# Reading a minibinder interface on a DUF1905 protein

The surface this minibinder covers is built mostly from β-strands, with an adjoining loop, and mixes hydrophobic and polar side chains. It belongs to the target, a bacterial DUF1905 domain-containing protein. All structures and outcomes here are computed rather than measured, with each effect drawn from a comparison of predicted interfaces.

Target sequence: MENSISFDTILLQTGNNTGIRVPDDVIQQLGAGKKPPVLVTINHFTYPSTVGVMSGVYMIPVSSAVRQSAGVKGGDFIRVILRLDAEPRVVAVPLDVQQALDVNQGAKAFFESLSPSGKKKYVSLIEGAKSAETRQKRIDKAITDLVEGKK

Starting binder: SEEEYIEALRIVIELRFFLELLMNAIDKKEEEDPELSEELRKILEKYIEELEKLYKAGNLKKFIEKFKEVLNDPELKDVIADLKKEFDDFFNN

Structure prediction before any mutation:
Amino acid sequence: MENSISFDTILLQTGNNTGIRVPDDVIQQLGAGKKPPVLVTINHFTYPSTVGVMSGVYMIPVSSAVRQSAGVKGGDFIRVILRLDAEPRVVAVPLDVQQALDVNQGAKAFFESLSPSGKKKYVSLIEGAKSAETRQKRIDKAITDLVEGKK
Amino acid sequence: SEEEYIEALRIVIELRFFLELLMNAIDKKEEEDPELSEELRKILEKYIEELEKLYKAGNLKKFIEKFKEVLNDPELKDVIADLKKEFDDFFNN
């Protein structure tokens, strides 16, 4: 479930459409059948998709919106990172943040009610701190905001 | 120049992928019309043999020029159209 597989390829273009050919051995290594749901990473951009089969090959479509977000175009040499999208996206909560939530049940309940993007907003702000002192101050403020029900 | 060679190589990689898809599309016709499938396979195999010789020789510009003959071959027209429709269906779903 946590395994990721990377491979290098050319972003294939046919007309106005682009796609990623997924090698057969990558499908085998994923171990979830021929059409697995996946998280696809190109450069620093990750998006969910599903592997499809087109004329006997495994393909992942890459929309114009994804191309724009990842900063790529058809014909580019790209590195693709795949992993199974086997669970709802779960925001990784650092241990110190989880410990702070665990001792404040009001904040914890509200945090758990947030969408993944809402949770990521809090976690990203805390992780952006450059010192442990600033990080702790941001954790304390996050707990206060969560108790007050701020999104 | 090295930049021109790399660009031609990128194009050739995409054209070689198209050939793979085209052969797969021909093979799919075997259950429906095995005589047509075999005829088309022989035609495409001749093109592939010529194209692979150009690729091995590093003649990428000639590869691209020769590939135009595949796209314009009247015997391959219908299977190329079928493949194009399969592309459209895949990307519109």

Each trial mutates the parent sequence, meaning the best binder so far.

## Trial 1: Ile13Val and Phe91Leu

In binder helix 1, Ile13 touches target Ile10; in helix 4, Phe91 rests on target Asn17, Thr18, Gly19 and Pro61. What happens if both shrink?

Prediction: The pair is expected to hurt. No reliable binding arrangement emerges, perhaps because packing is lost, though neither mutation can be blamed individually.

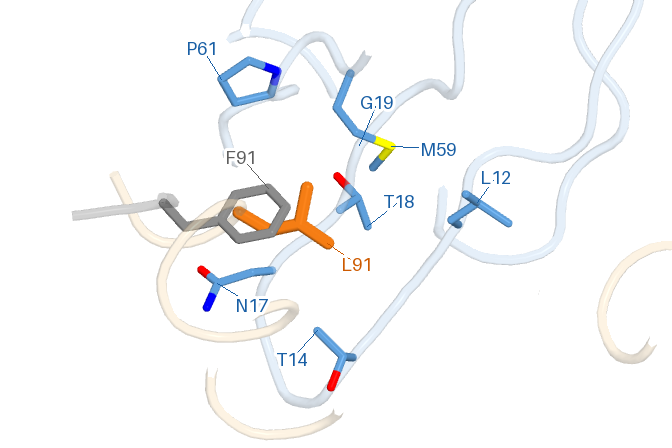
Phe91Leu near target Asn17, Thr18, Gly19 and Pro61, with the old side chain gray, the new one orange and target residues blue. The close-ups each come from a single predicted structure, whose polar contacts are dashed; only those that persist from model to model count as bonds in the text.

## Trial 2: Phe17Glu

Phe17, in binder helix 1, lies against target Leu12, Arg21, Val57 and Met59. Can glutamate take its place beside that arginine?

Prediction: This is a poorer predicted binder, and its placement is uncertain. Burying a charge among mostly hydrophobic neighbours is probably costly.

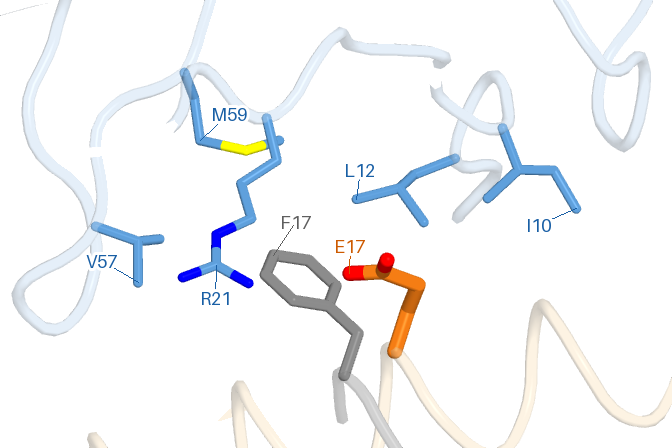
Phe17Glu with target Leu12, Arg21, Val57 and Met59.

## Trial 3: Glu20Lys

One turn along, binder Glu20 forms a salt bridge with target Arg21. What does reversing its charge do?

Prediction: The mutation is expected to reduce affinity. The complex cannot be modelled confidently, but repulsion likely replaces attraction.

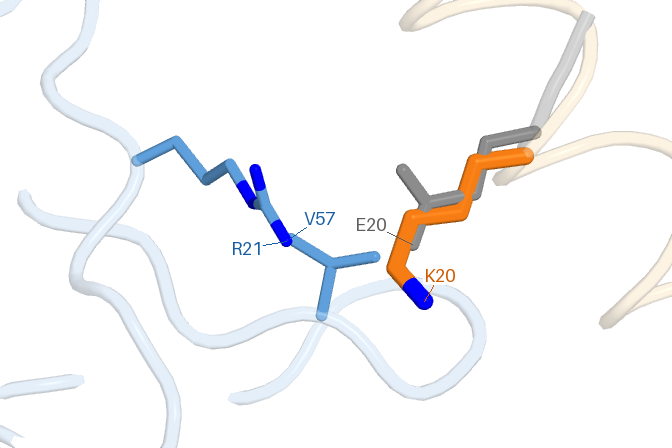
Glu20Lys beside target Arg21 and Val57.

## Trial 4: Glu86Ser

Glu86, in binder helix 4, touches target Met54 and Ser55 and hydrogen-bonds to the latter's backbone. Will a smaller polar residue serve?

Prediction: Serine is expected to give a weaker binder. No dependable pose results; the side chain may be too short to reach.

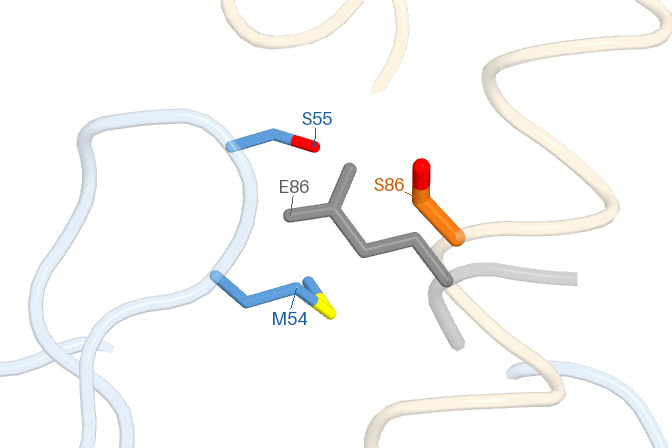
Glu86Ser beside target Met54 and Ser55.

## Trial 5: Phe91Tyr

Binder Phe91 meets target Asn17, Thr18, Gly19 and Pro61. What if its ring gains a hydroxyl?

Prediction: Tyrosine is expected to enhance affinity and joins the parent sequence. It keeps those contacts and hydrogen-bonds to the backbone of target Gly19, a plausible source of the gain, although binder Glu86 loses touch with target Met54.

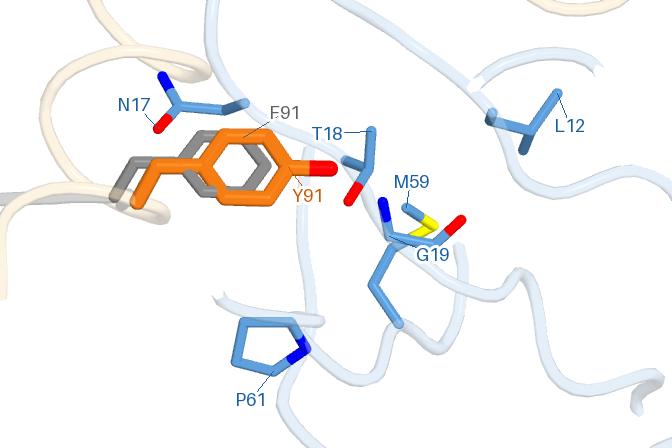
Phe91Tyr near target Asn17, Thr18, Gly19 and Pro61, with the old binder overlaid on the new pose.

## Trial 6: Leu83Thr

Leu83, in binder helix 4, only grazes target Ser55. How does threonine fare there?

Prediction: It is expected to hurt greatly, leaving no convincing pose. Target contacts do not explain this; threonine, which suits helices less well, may unsettle the binder itself.

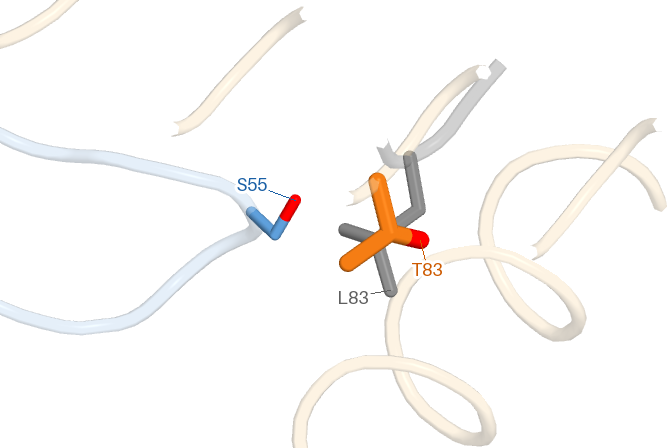
Leu83Thr near target Ser55.

## Trial 7: Arg10Met and Glu86Leu

Arg10, in binder helix 1, touches target Ile10, Gly75 and Phe77, hydrogen-bonds to that glycine's backbone, and sits near the target's likewise positive Lys73. Binder Glu86 bonds to the backbone of target Ser55. What if both become hydrophobic?

Prediction: The result is a far poorer predicted binder with no trustworthy placement. Neither new side chain can replace those hydrogen bonds, which may matter, but their effects are not separated.

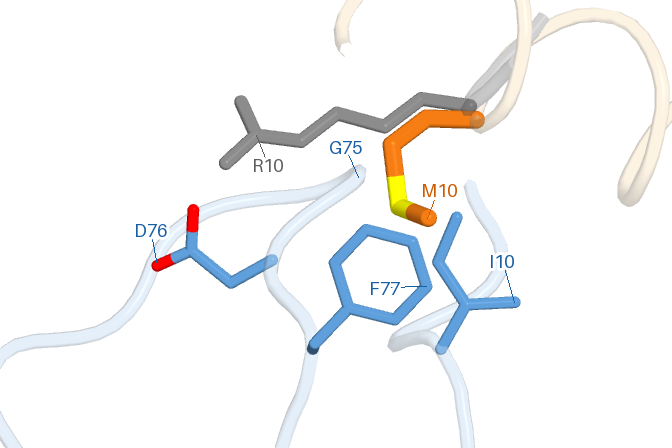
Arg10Met near target Ile10, Gly75 and Phe77, with the variant overlaid on the earlier pose.

## Trial 8: Glu14Asp

Glu14, in binder helix 1, hydrogen-bonds to the backbone of target Gln13. What does a shorter acid do?

Prediction: Aspartate is expected to help and is carried forward. It keeps the bond and also packs against target Gln13, suggesting a snugger fit. Binder Glu86 regains target Met54.

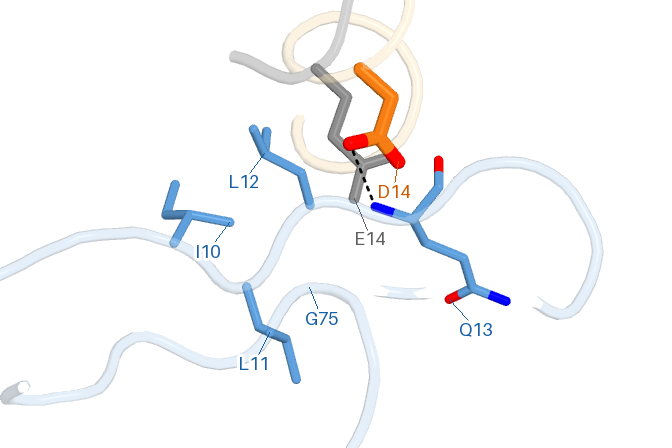
Glu14Asp beside target Leu12 and Gln13.

## Trial 9: Arg10Lys and Ala25Lys

Binder Arg10 now rests on target Gly75, near target Lys73. Farther along helix 1, Ala25 brushes target Ser55. What if both become lysine?

Prediction: This is expected to be a stronger binder, and both mutations stay. The contacts are essentially unchanged, so they neither explain the gain nor show which lysine matters.

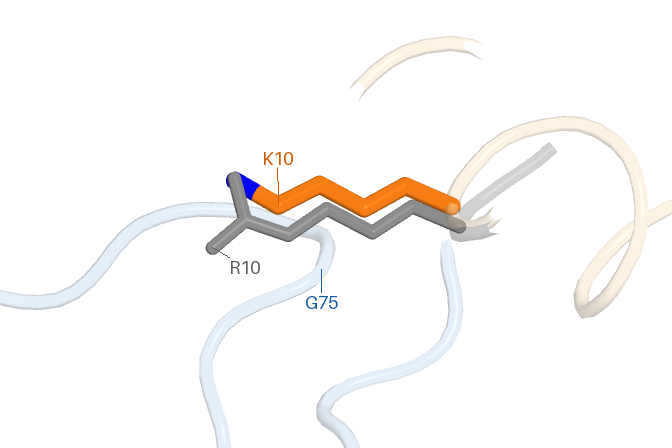
Arg10Lys beside target Gly75.

## Trial 10: Asn24Gln

Asn24, in binder helix 1, touches target Ser55 and hydrogen-bonds to its backbone. Can the amide sit one carbon farther out?

Prediction: Glutamine is expected to reduce affinity sharply. It loses the bond and merely skims target Arg21, Ser55, Gly56 and Val57, while binder Leu21 and Phe90 lose some packing. The bond apparently depends on asparagine's length.

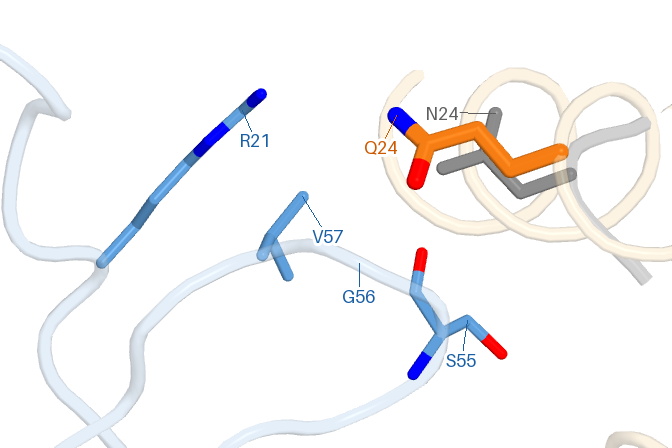
Asn24Gln with target Arg21, Ser55, Gly56 and Val57.

## Trial 11: Phe87Glu

Phe87, in binder helix 4, contacts target Thr14 and Met54. What follows when an acid replaces this ring?

Prediction: This better predicted binder becomes the parent sequence. Glu87 retains only target Met54, which binder Tyr91 now also touches while losing its bond to target Gly19. Binder Leu21 and Phe90 shed some packing too. These contacts offer no clear explanation, though glutamate may suit a partly exposed site.

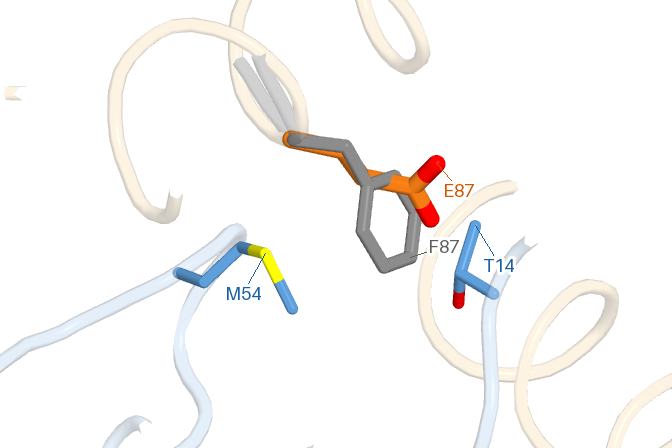
Phe87Glu near target Thr14 and Met54.

## Trial 12: Ile13Tyr

Binder Ile13 leans on target Ile10. What does a large aromatic side chain do here?

Prediction: Affinity is expected to stay about level, so isoleucine remains. Tyrosine touches both Ile10 and Leu12 of the target, showing that extra contact need not bring a predicted gain.

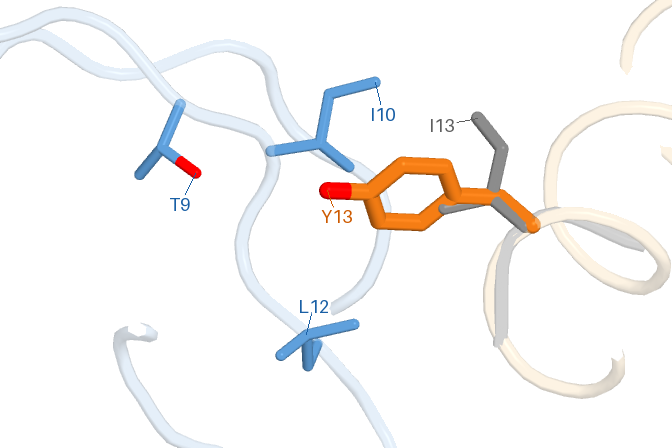
Ile13Tyr with target Thr9, Ile10 and Leu12.

## Trial 13: Phe17Leu

Binder Phe17 still spans target Leu12, Arg21, Val57 and Met59. Can a smaller hydrophobic residue do the job?

Prediction: Leucine is expected to make a weaker binder. It loses target Met59, and contacts rearrange elsewhere. It probably fills this patch less completely.

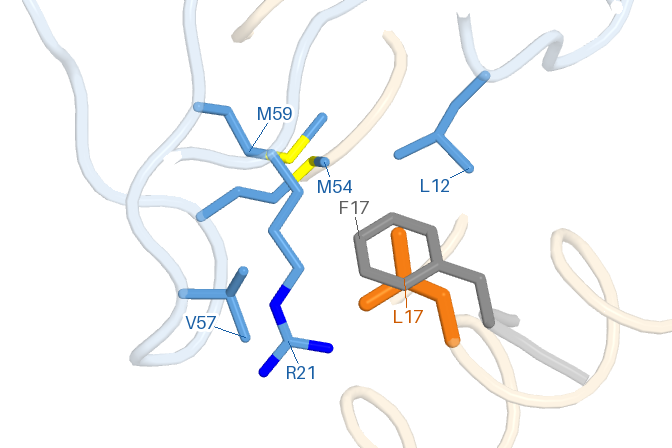
Phe17Leu among target Leu12, Arg21, Val57 and Met59.

## Trial 14: Phe17Tyr

What if binder Phe17, on that same patch, keeps its ring and gains a hydroxyl?

Prediction: The mutation is expected to hurt badly. Tyrosine retains target Leu12 and Met59 but loses target Arg21 and Val57. The site may have neither room nor a partner for the hydroxyl.

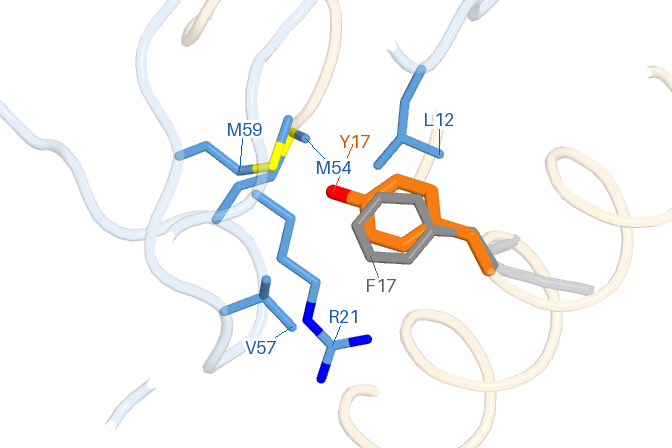
Phe17Tyr among target Leu12, Arg21, Val57 and Met59.

## Trial 15: Lys10His

Binder Lys10 lies against target Gly75. How does histidine compare?

Prediction: Predicted affinity is about the same, and lysine stays. Histidine adds a hydrogen bond to that glycine's backbone while binder Ile13 loses target Ile10, changes that may cancel.

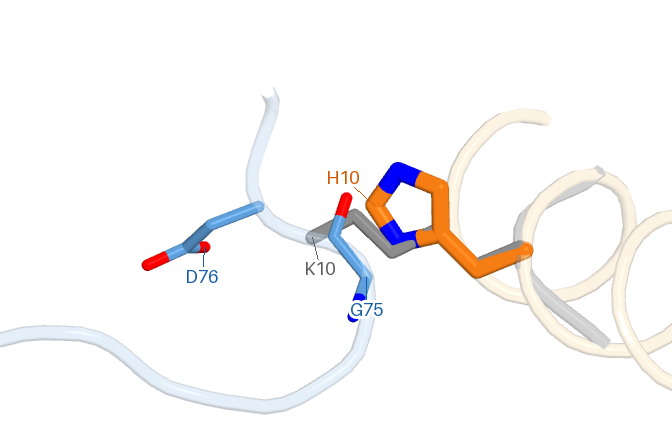
Lys10His beside target Gly75 and Asp76.

## Trial 16: Leu21Tyr

Leu21, in binder helix 1, nestles against target Ser55 and Val57, and its own backbone hydrogen-bonds to that serine. What does tyrosine do in its place?

Prediction: The variant is expected to be a much weaker binder. It cannot be placed confidently, possibly because the ring crowds a spot where the chains approach closely.

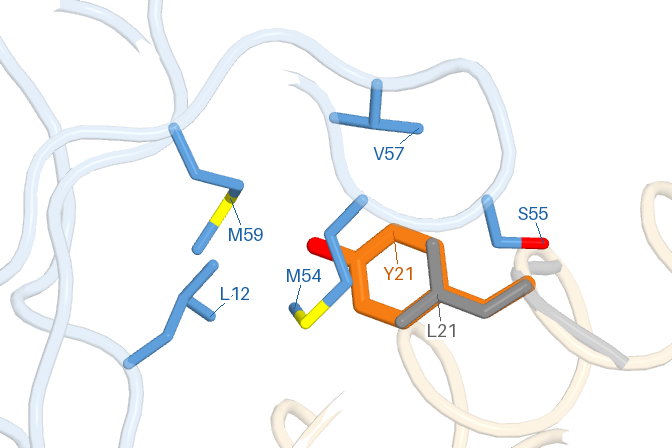
Leu21Tyr near target Met54, Ser55 and Val57, with the variant overlaid on the earlier pose.

## Trial 17: Lys25Tyr and Glu86Gly

Binder Lys25 scarcely reaches target Ser55, while binder Glu86 bonds to that serine's backbone and touches target Met54. What if one gains a ring and the other loses its side chain?

Prediction: Together they are expected to reduce affinity greatly. Neither new residue holds a consistent target contact, and binder Leu21 loses its backbone bond. Glycine may also loosen helix 4, though it is not tested alone.

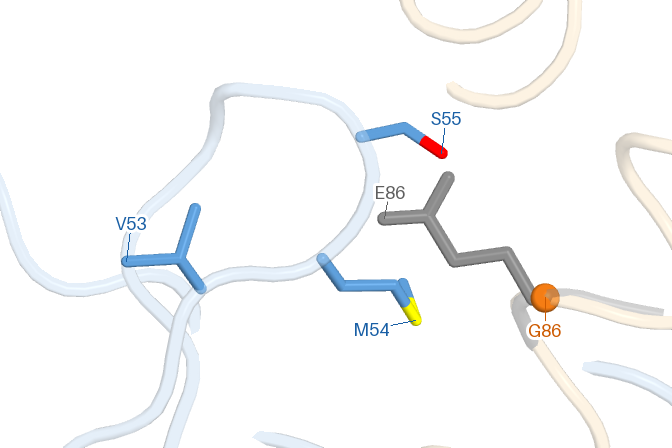
Glu86Gly near target Val53, Met54 and Ser55.

## Trial 18: Tyr91Ser

Binder Tyr91 covers target Asn17, Thr18, Met54 and Pro61. Is a hydroxyl without the ring enough?

Prediction: Serine gives a far poorer predicted binder. It makes no lasting target contact, the binder shifts, and its Asp14 and Leu21 lose their hydrogen bonds. The ring likely helps hold the whole interface in position.

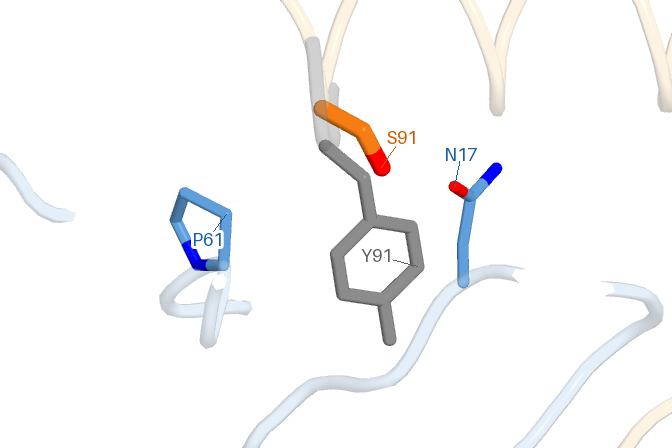
Tyr91Ser near target Asn17 and Pro61, with the old binder overlaid on the new pose.

## What this target wants

The best design comes from trial 11 and is a far better predicted binder than the start, with a confidently modelled interface. It carries Arg10Lys, Glu14Asp, Ala25Lys, Phe87Glu and Phe91Tyr.

Final binder: SEEEYIEALKIVIDLRFFLELLMNKIDKKEEEDPELSEELRKILEKYIEELEKLYKAGNLKKFIEKFKEVLNDPELKDVIADLKKEEDDFYNN

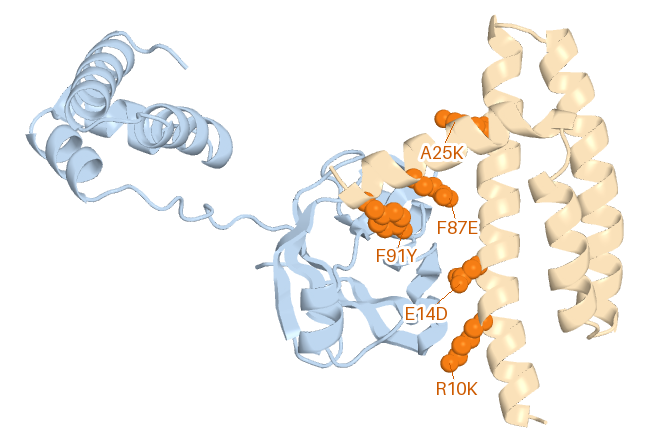
The final complex, with the target pale blue, the binder pale orange and side chains that differ from the start as orange spheres.

The predictions favor closely fitted packing from two binder helices. Position 17 prefers phenylalanine against target Leu12, Val57 and Met59, position 21 leucine beside target Val57, and position 91 an aromatic ring, preferably tyrosine, over target Pro61. Binder Phe90 also lies on target Gly52, Met54, Met59 and Pro61, but is never varied.

Around this packing, they favor polar side chains of particular reach and charge: binder Asp14 at the backbone of target Gln13, binder Glu20 opposite target Arg21, and binder Asn24 and Glu86 at the backbone of target Ser55. Binder positions 10 and 13 allow some variety, and position 87 prefers glutamate to phenylalanine.

The predictions argue against adding polarity at binder position 17, reversing the charge at 20, enlarging 21 or 24, and shrinking 17, 86 or 91. They also favor keeping binder Leu83, even though it hardly meets the target.